Fitting a minibinder to a NUDIX hydrolase

The surface this binder covers belongs to a NUDIX family hydrolase from Nitrososphaeria. Helices lie beside beta strands here, presenting hydrophobic side chains among charged ones.

The target sequence: MKKDEVLSDSIRNKPSMVVTSVLKNQSEVLILRRSMNVKTMQEKWAGVSGYLEKNEDLLSRALIEIYEETRINKDELILRKIFNQLSVHIHNELMVIIQPFCFVSNTRKVLLDWEHSDYYWINDNEMDDFDYVPRFKEIIVRCIKEL

The starting 94-residue minibinder: QLTKAEEVIKKSEEALAKTKDPKEKEALKEMIKFIKEESDSEEGKDMVDTVDFLLKNSPPEKQETVLTFLAQQYLQIKNAGDKNPYSSYENGNQ

Predicted complex (target, then binder):
């Protein structure tokens, strides 16, 4: 076993971090439907999410994912809230840390990437109509009620 | 040892010194001025907490980009007459 492999194993034992952004326009929030092209949680509803990469800051990752998944440019966005991190257990106690962001978007125009099949802008009355990825509903509830 | 506000100001002034775009320079100057004048106010503390959190979670080489984005958002909201654009409510107050 090489010394480099021991260090790599130590690094890989850290929880992965996912940045999840909720976009708000007036009183509604954007939810995206995961397509059949993704490996997990197909057809469930989610925010704009992506894994933080090595040597990357949280805000840049959030803005990159928003553009890639919706085509909304950062100059259409205002960061309004940074929520406390959440944890989600997946596969065999593997833990993912979620860093939530809430943005106001000046536009409602969305062009989806291939990983998402549908989108809606939903209000508080519509919250219970959708099947969400774990812990996402609590993030959107906060974004609607605390802005 | 520097306070959180003093550290944020220091980092913002370092970014200002490196920034060449006039719009980004103006935004950084205005954000720094606000923090210096309002660091004891609730609005100033909220801004400092937000900036500090994002910087602490950024590699050093990404901090200028984070600061210029936040400064431009501040200036945009200030020019529109809005209140404090940054909230730290989730950083310990829910």
């Amino acid at each position: 076993m090489k010394k480099d492999e021991v260090l790599s194993d130590s690094i890989r034992n850290k929880p992965s971090m996912v940045v999840t952004s909720v976009l708000k326009n007036q009183s509604e929030v954007l939810i995206l439907r995961r397509s059949m092209n993704v490996k997990t949680m197909q057809e469930k509803w989610a925010g704009v999410s992506g894994y933080l990469e090595k040597n990357e800051d949280l805000l840049s990752r959030a803005l990159i994912e928003i553009y890639e998944e919706t085509r909304i440019n950062k100059d259409e966005l205002i960061l309004r809230k940074i929520f406390n991190q959440l944890s989600v257990h997946i596969h065999n106690e593997l833990m993912v840390i979620i860093q939530p962001f809430c943005f106001v978007s000046n536009t409602r125009k969305v062009l989806l990437d291939w990983e998402h099949s549908d989108y809606y802008w939903i209000n508080d009355n519509e919250m219970d109509d959708f099947d969400y990825v774990p812990r996402f509903k609590e993030i959107i509830v906060r974004c609607i009620k605390e802005l | 040892q520097l306070t959180k506000a003093e550290e944020v100001i220091k980092k913002s002034e370092e970014a200002l010194a490196k920034t060449k775009d006039p719009k980004e320079k103006e935004a950084l100057k205005e954000m720094i001025k606000f923090i210096k004048e309002e660091s004891d106010s609730e609005e100033g503390k909220d801004m400092v907490d937000t900036v500090d959190f994002l910087l602490k979670n950024s590699p050093p080489e990404k901090q200028e980009t984070v600061l210029t984005f936040l400064a431009q958002q501040y200036l945009q909201i200030k020019n529109a007459g809005d209140k404090n654009p940054y909230s730290s409510y989730e950083n310990g107050n829910q």

Every structure and binding outcome below comes from computation, and none from measurement. Each round makes substitutions in the template, the best design so far. Target residues are always identified as such; all others are the binder's.

Q: Asn57 in helix 3 rests on target Leu58, and Leu70 in helix 4 on target Leu59. Can Asn57→Val/Leu70→Val be regarded as beneficial for binding?

A: No, it is predicted to be highly detrimental. No reliable bound arrangement emerges. Valine branches close to the backbone and suits helices poorly, so either substitution could be responsible.

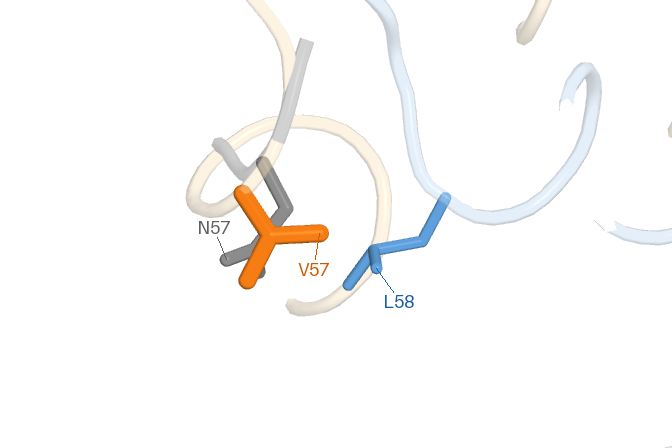
Asn57→Val beside target Leu58, with the old side chain gray, the new one orange and the target blue. Each close-up shows one of several predicted models, with close polar atoms joined by dashes; the discussion ignores those that don't recur across predictions.

Q: Leu70 contacts target Leu59, while loop residue Ser87 grazes target Arg80. Would swapping in Leu70→Lys/Ser87→Thr be an upgrade?

A: No, a large predicted downgrade. Lys70 only brushes target Leu79, Thr87 has no lasting contact, and Leu54 leaves target Phe101. A charge probably sits badly among these leucines.

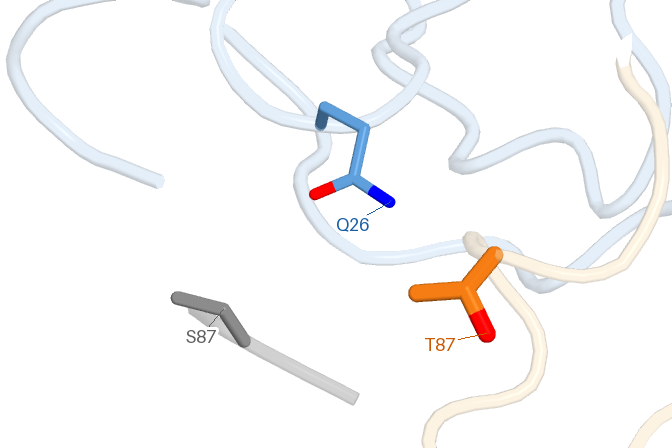
Ser87→Thr with target Gln26, the old binder overlaid on the new pose.

Q: Phe53 lies against target Leu58, Ile82 and Gln99, and Phe69 against target Leu59, Leu63 and Lys74. How does Phe53→Ile/Phe69→Asp affect affinity?

A: Predicted affinity falls sharply. The binder cannot be placed with confidence, plausibly because two rings covering hydrophobic surface disappear together.

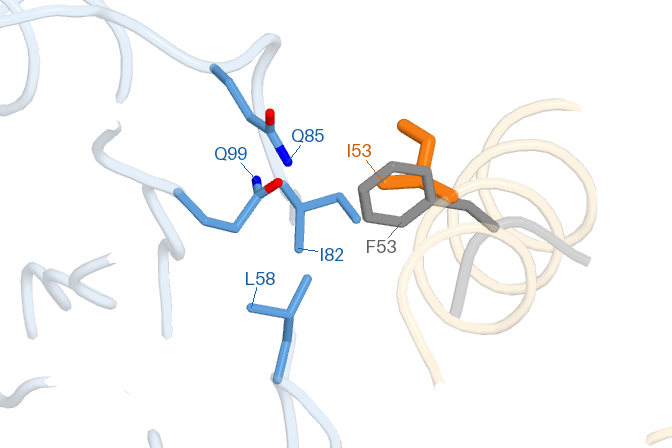
Phe53→Ile among target Leu58, Ile82, Gln85 and Gln99.

Q: Gln73 in helix 4 hydrogen-bonds to the backbone of target Leu77 and Leu79 and touches target Ile78; Ser87 skims target Arg80. Is Gln73→Val/Ser87→Glu beneficial?

A: No, it is modelled as very harmful. There is no trustworthy pose to inspect, but valine's inability to make side-chain hydrogen bonds may contribute.

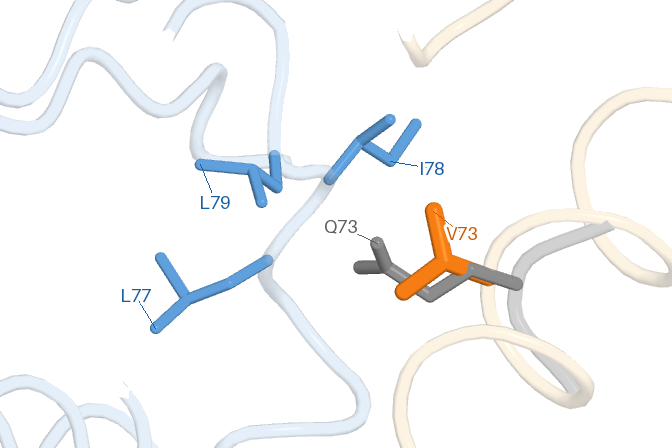
Gln73→Val beside target Leu77, Ile78 and Leu79.

Q: Glu61 in helix 4 just reaches target Asn55, and Leu70 meets target Leu59. Would Glu61→Arg/Leu70→Phe be an upgrade?

A: No, a computed downgrade. Arg61 settles against target Asn55, but Phe70 finds no steady partner and Leu54 loses target Phe101. Shape may matter at position 70 as well as hydrophobicity.

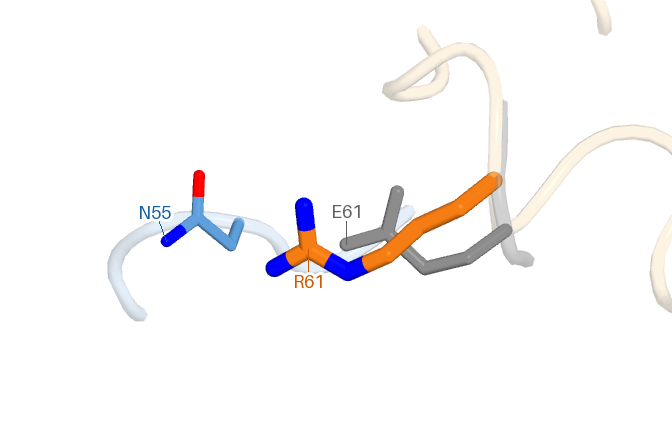
Glu61→Arg next to target Asn55.

Q: Gln73 bonds to the target backbone at Leu77 and Leu79, while loop residue Tyr89 has no stable contact. Can Gln73→Asn/Tyr89→Val be considered beneficial?

A: Yes, predicted binding improves, and this becomes the template. Asn73 keeps the bond to target Leu79 and nestles against target Ile78 and Leu79, while Val89 meets target Phe83. Target Arg80 gains contact with Ile77 and a salt bridge with Asp82, and Tyr86 reaches target Leu79. The shorter amide may draw the surfaces together, though either substitution could deserve the credit.

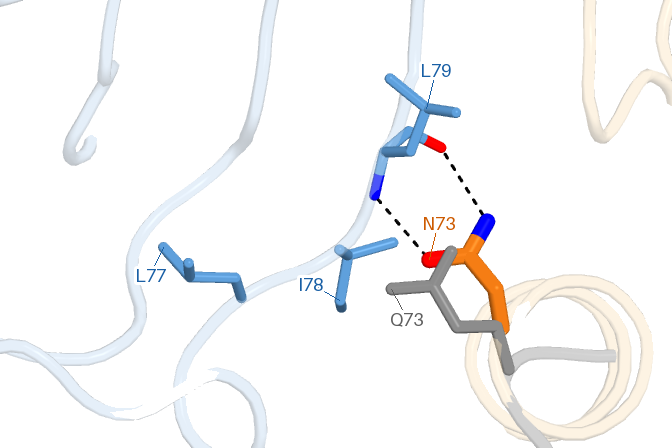
Gln73→Asn alongside target Leu77, Ile78 and Leu79.

Q: Gln76 in helix 4 leans on target Ile78, and loop residue Asp82 pairs with target Arg80. What does Gln76→Lys/Asp82→Glu do to affinity?

A: Computed affinity increases, and both substitutions carry forward. Lys76 still touches target Ile78 and hydrogen-bonds to the backbone of target Lys74, Asp75 and Leu77. Its positive tip likely suits the carbonyls exposed at that helix end. This may outweigh the losses: Glu82 only grazes target Arg80, Val89 leaves target Phe83, and Ser87 loses a bond to target Lys81.

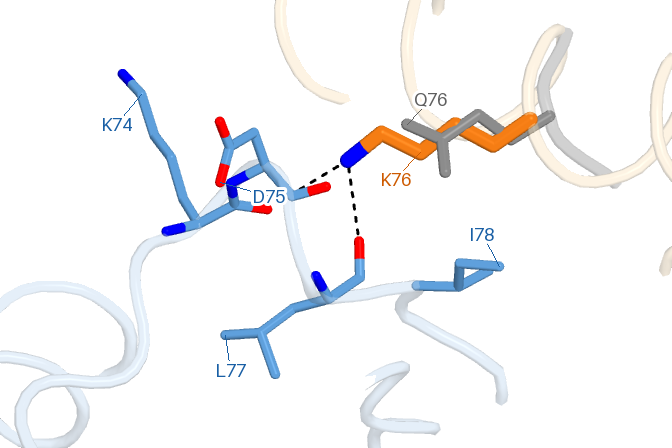
Gln76→Lys with target Lys74, Asp75, Leu77 and Ile78.

Q: Leu54 in helix 3 sits against target Ile82 and Phe101, and Lys62 in helix 4 against target Asp57. Is Leu54→Lys/Lys62→Glu beneficial?

A: No, it is expected to be severely detrimental. No convincing complex forms in the model. Burying lysine and putting glutamate near aspartate are both plausible causes.

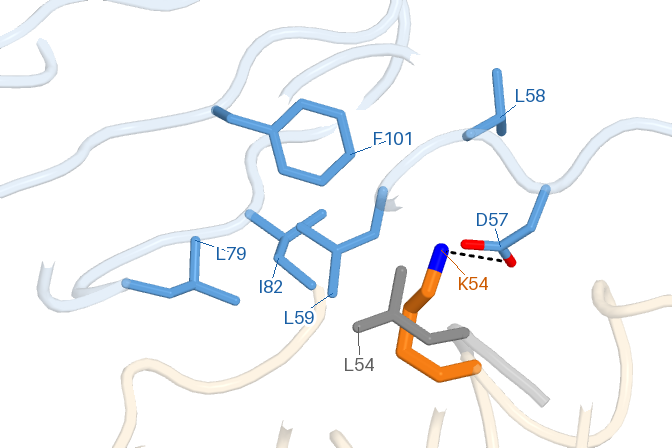
Leu54→Lys amid target residues including Leu59, Ile82 and Phe101.

Q: Loop residue Pro59 lies across target Asn55, Glu56 and Asp57; Val89 now lacks a steady partner. Would Pro59→Arg/Val89→Phe be an upgrade?

A: No, a predicted downgrade. Arg59 holds only target Asn55, bonding to its backbone, and Val66 leaves target Asp57. Phe89 reaches target Ile82 and Glu90 pairs with target Arg142, but these gains perhaps cannot replace proline's compact fit.

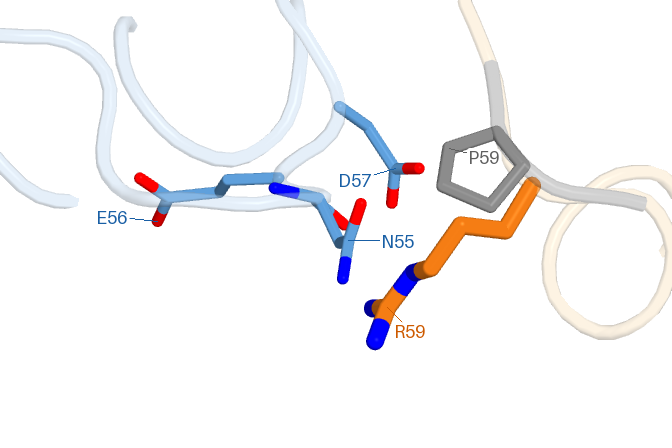
Pro59→Arg beside target Asn55, Glu56 and Asp57.

Q: Asn57 touches target Leu58, and Lys62 touches target Asp57. How does Asn57→Gln/Lys62→Asn affect affinity?

A: There is no discernible predicted effect, so the template stays. Gln57 keeps the same neighbour and Asn62 hydrogen-bonds to target Asp57, suggesting that both positions accept some polar alternatives.

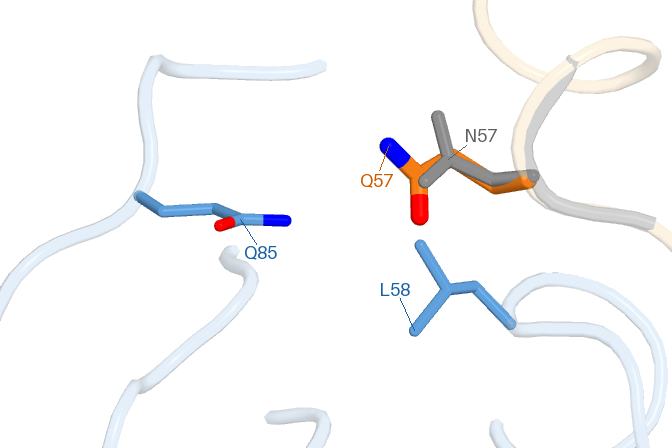
Asn57→Gln near target Leu58 and Gln85.

Q: Asn73 contacts target Ile78 and Leu79, bonding to the latter's backbone, while loop residue Asn91 has no regular contact. Can Asn73→Thr/Asn91→Gly be regarded as beneficial?

A: No, modelled binding is far poorer. Thr73 retains only target Ile78, and Gly91 stays unengaged. Lys76 loses its bond to target Leu77, and Ile77 leaves target Arg80. Threonine is probably too short to reach the strand's backbone.

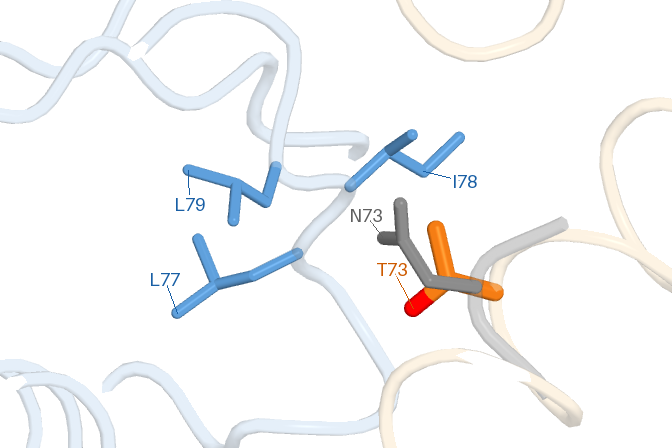
Asn73→Thr with target Leu77, Ile78 and Leu79.

Q: Ala71 in helix 4 makes no steady contact, and loop residue Pro85 bonds through its backbone to target Arg80. Would Ala71→Gly/Pro85→Ile be an upgrade?

A: Yes, a predicted upgrade, and the new template. Gly71 remains unengaged, but the Ile85 backbone bonds to target Lys81. Tyr86 pairs backbone to backbone with target Ile82, while Ser88 touches target Phe83 and bonds to target Glu146. Removing proline may let the loop align with the target strand, although a role for Gly71 cannot be excluded.

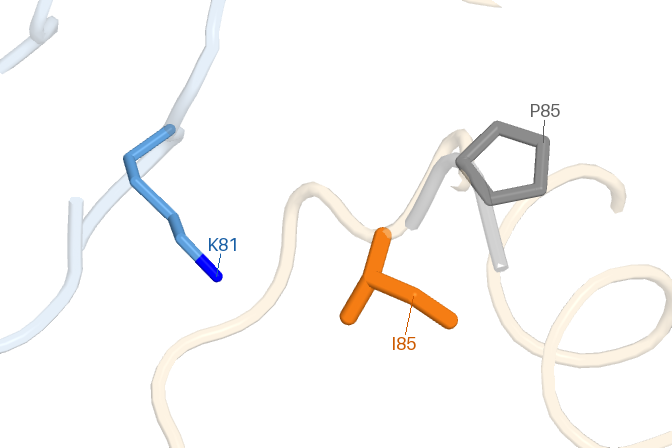
Pro85→Ile by target Lys81, the old binder overlaid on the new pose.

Q: Phe69 covers target Leu59, Leu63 and Leu79, while Leu70 now just brushes target Leu59. What does Phe69→Asp/Leu70→Gly do to affinity?

A: Computed affinity drops steeply. Asp69 forms a salt bridge with target Lys74 but sits near the like-charged target Asp57. Gly70 holds nothing, and Ile85 and Tyr86 lose their backbone bonds. One ion pair seems poor compensation for uncovering the leucines.

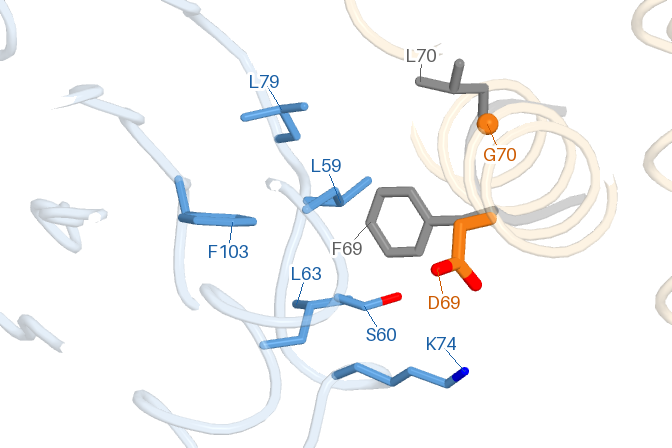
Phe69→Asp/Leu70→Gly with target residues including Leu59, Leu63, Lys74 and Leu79.

Q: Phe53 meets target Leu58, Ile82 and Gln99, and Leu54 meets target Ile82 and Phe101. Is Phe53→Ser/Leu54→Val beneficial?

A: No, it is predicted to be strongly detrimental. Ser53 scarcely reaches target Ile82, and Val54 shifts to target Leu59. The smaller side chains likely leave this hydrophobic patch underfilled.

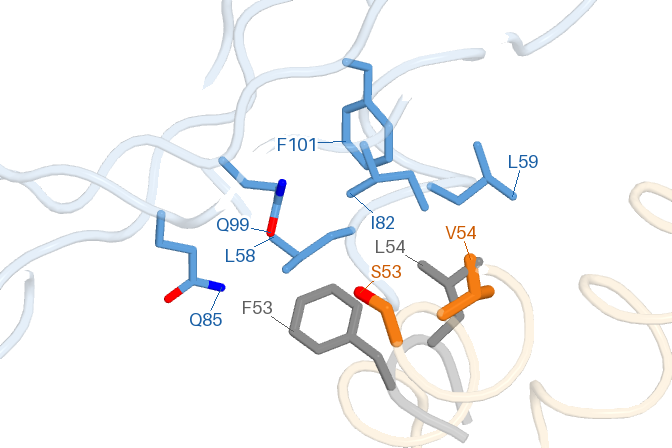
Phe53→Ser/Leu54→Val facing target residues including Leu58, Leu59, Ile82 and Phe101.

Q: Loop residue Ser58 skims target Asp57, and Phe69 covers the three target leucines. Would Ser58→Asn/Phe69→Tyr be an upgrade?

A: No, a major downgrade in the prediction. Tyr69 keeps all three leucines, and Asn58 bonds to the backbone of target Leu58. However, Phe53 and Asn57 lose that residue, and Pro59 leaves target Asn55. Asn58 may displace its neighbours, or the tyrosine hydroxyl may be costly to bury.

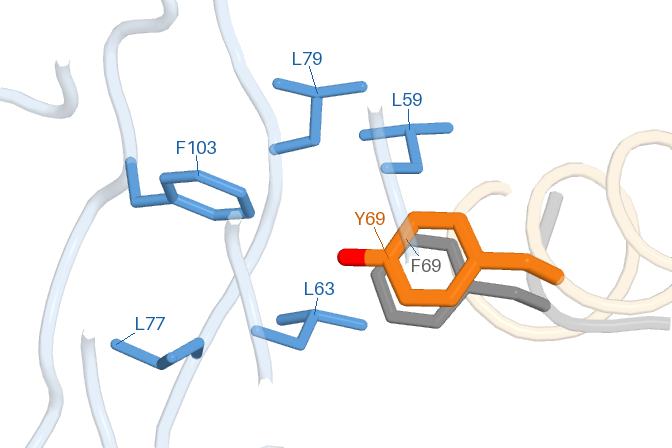
Phe69→Tyr among target Leu59, Leu63, Leu77, Leu79 and Phe103.

Q: Ile77 in helix 4 rests on target Ile78 and Arg80, while Asn91 has no stable partner. How does Ile77→Val/Asn91→Glu affect affinity?

A: Predicted affinity is about the same, and the template is kept. Glu91 touches target Phe83, bonds to the backbone of target Asn84 and forms a salt bridge with target Arg142. Val77 makes only glancing contacts, so gain and loss may cancel.

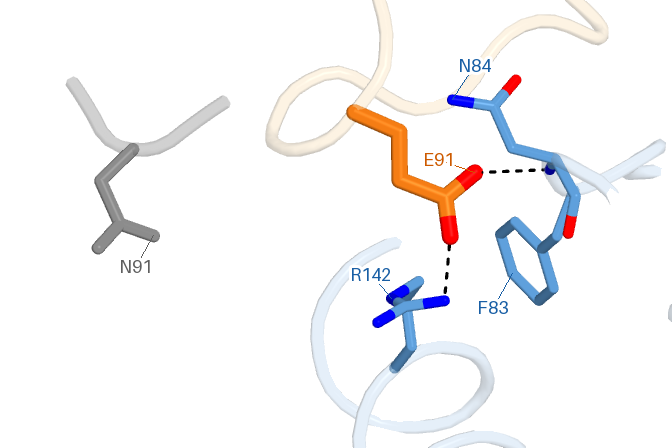
Asn91→Glu with target Phe83, Asn84 and Arg142, the old binder overlaid on the new pose.

Q: Val66 in helix 4 contacts target Asp57, and Phe69 sits on the target's leucine cluster. Can Val66→Asn/Phe69→Trp be considered beneficial?

A: No, computed binding is much worse. Asn66 hydrogen-bonds to target Asp57 and Trp69 keeps the leucines, so local contacts explain little. Leu54 loses target Phe101 and Pro59 loses target Asn55 and Glu56, perhaps because the larger ring shifts the binder.

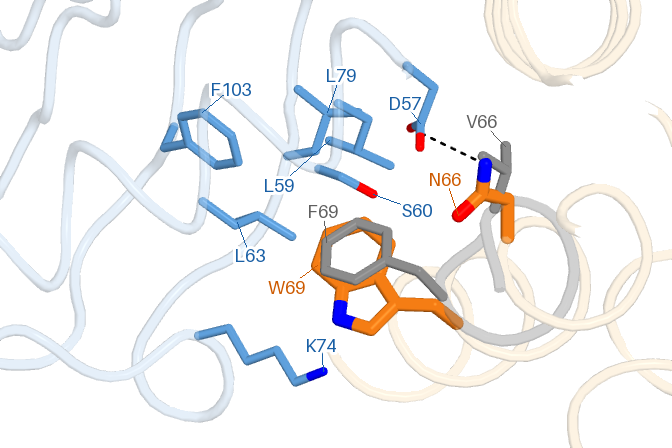
Val66→Asn/Phe69→Trp near target residues including Asp57, Leu59, Leu63 and Leu79.

Q: Ile77 touches target Ile78 and Arg80, and the Ile85 backbone bonds to target Lys81. Would Ile77→Ala/Ile85→Pro be an upgrade?

A: No, a modelled downgrade. Ala77 hardly reaches target Ile78. Pro85 bonds to target Arg80 again, while Tyr86, Ser87 and Ser88 lose links to the target strand. This fits the idea that proline restricts the loop, though the smaller alanine may also cost something.

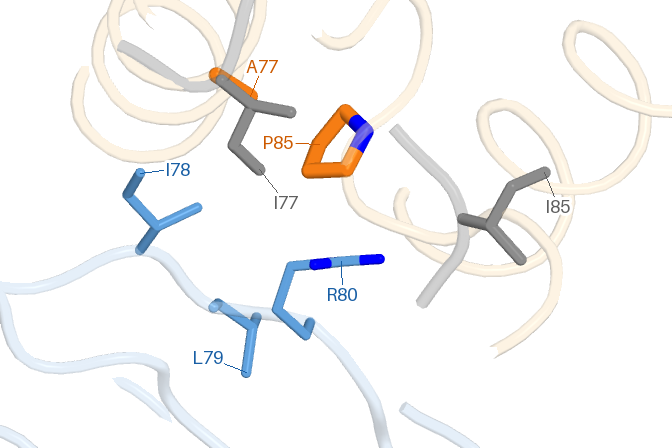
Ile77→Ala/Ile85→Pro with target Ile78, Leu79 and Arg80, the old binder overlaid on the new pose.

The best design carries Ala71→Gly/Gln73→Asn/Gln76→Lys/Asp82→Glu/Pro85→Ile/Tyr89→Val. It is predicted to bind far better than the start, with a confidently modelled interface.

Its sequence: QLTKAEEVIKKSEEALAKTKDPKEKEALKEMIKFIKEESDSEEGKDMVDTVDFLLKNSPPEKQETVLTFLGQNYLKIKNAGEKNIYSSVENGNQ

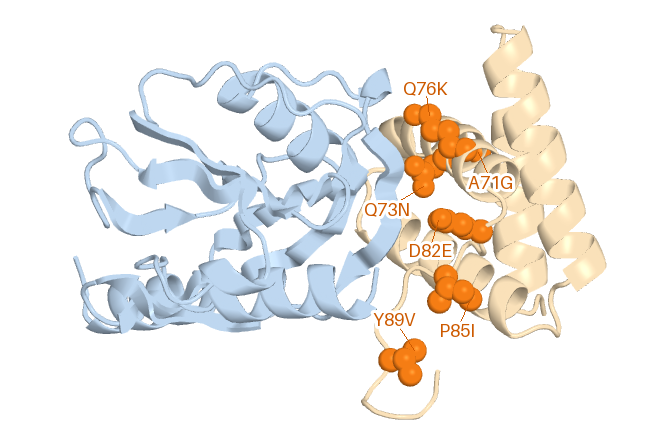
The final complex, with the target pale blue, the binder pale orange and side chains that differ from the start as orange spheres.

The predictions favor a closely fitted hydrophobic centre: Phe53 and Leu54 over target Leu58, Ile82 and Phe101, and Phe69 over target Leu59, Leu63 and Leu79, with leucine kept at 70. Pro59, Lys62 and Val66 suit the rim around target Asp57, and Ile77 covers target Ile78 and Arg80.

They also favor hydrogen bonds to the target backbone, from a short amide at 73 and lysine at 76, plus a loop without proline at 85 that can follow target Lys81 to Phe83. Because substitutions come in pairs, individual preferences remain inferences. Still, the predictions argue against charging or shrinking the hydrophobic centre, enlarging the ring at 69, or removing the amide at 73.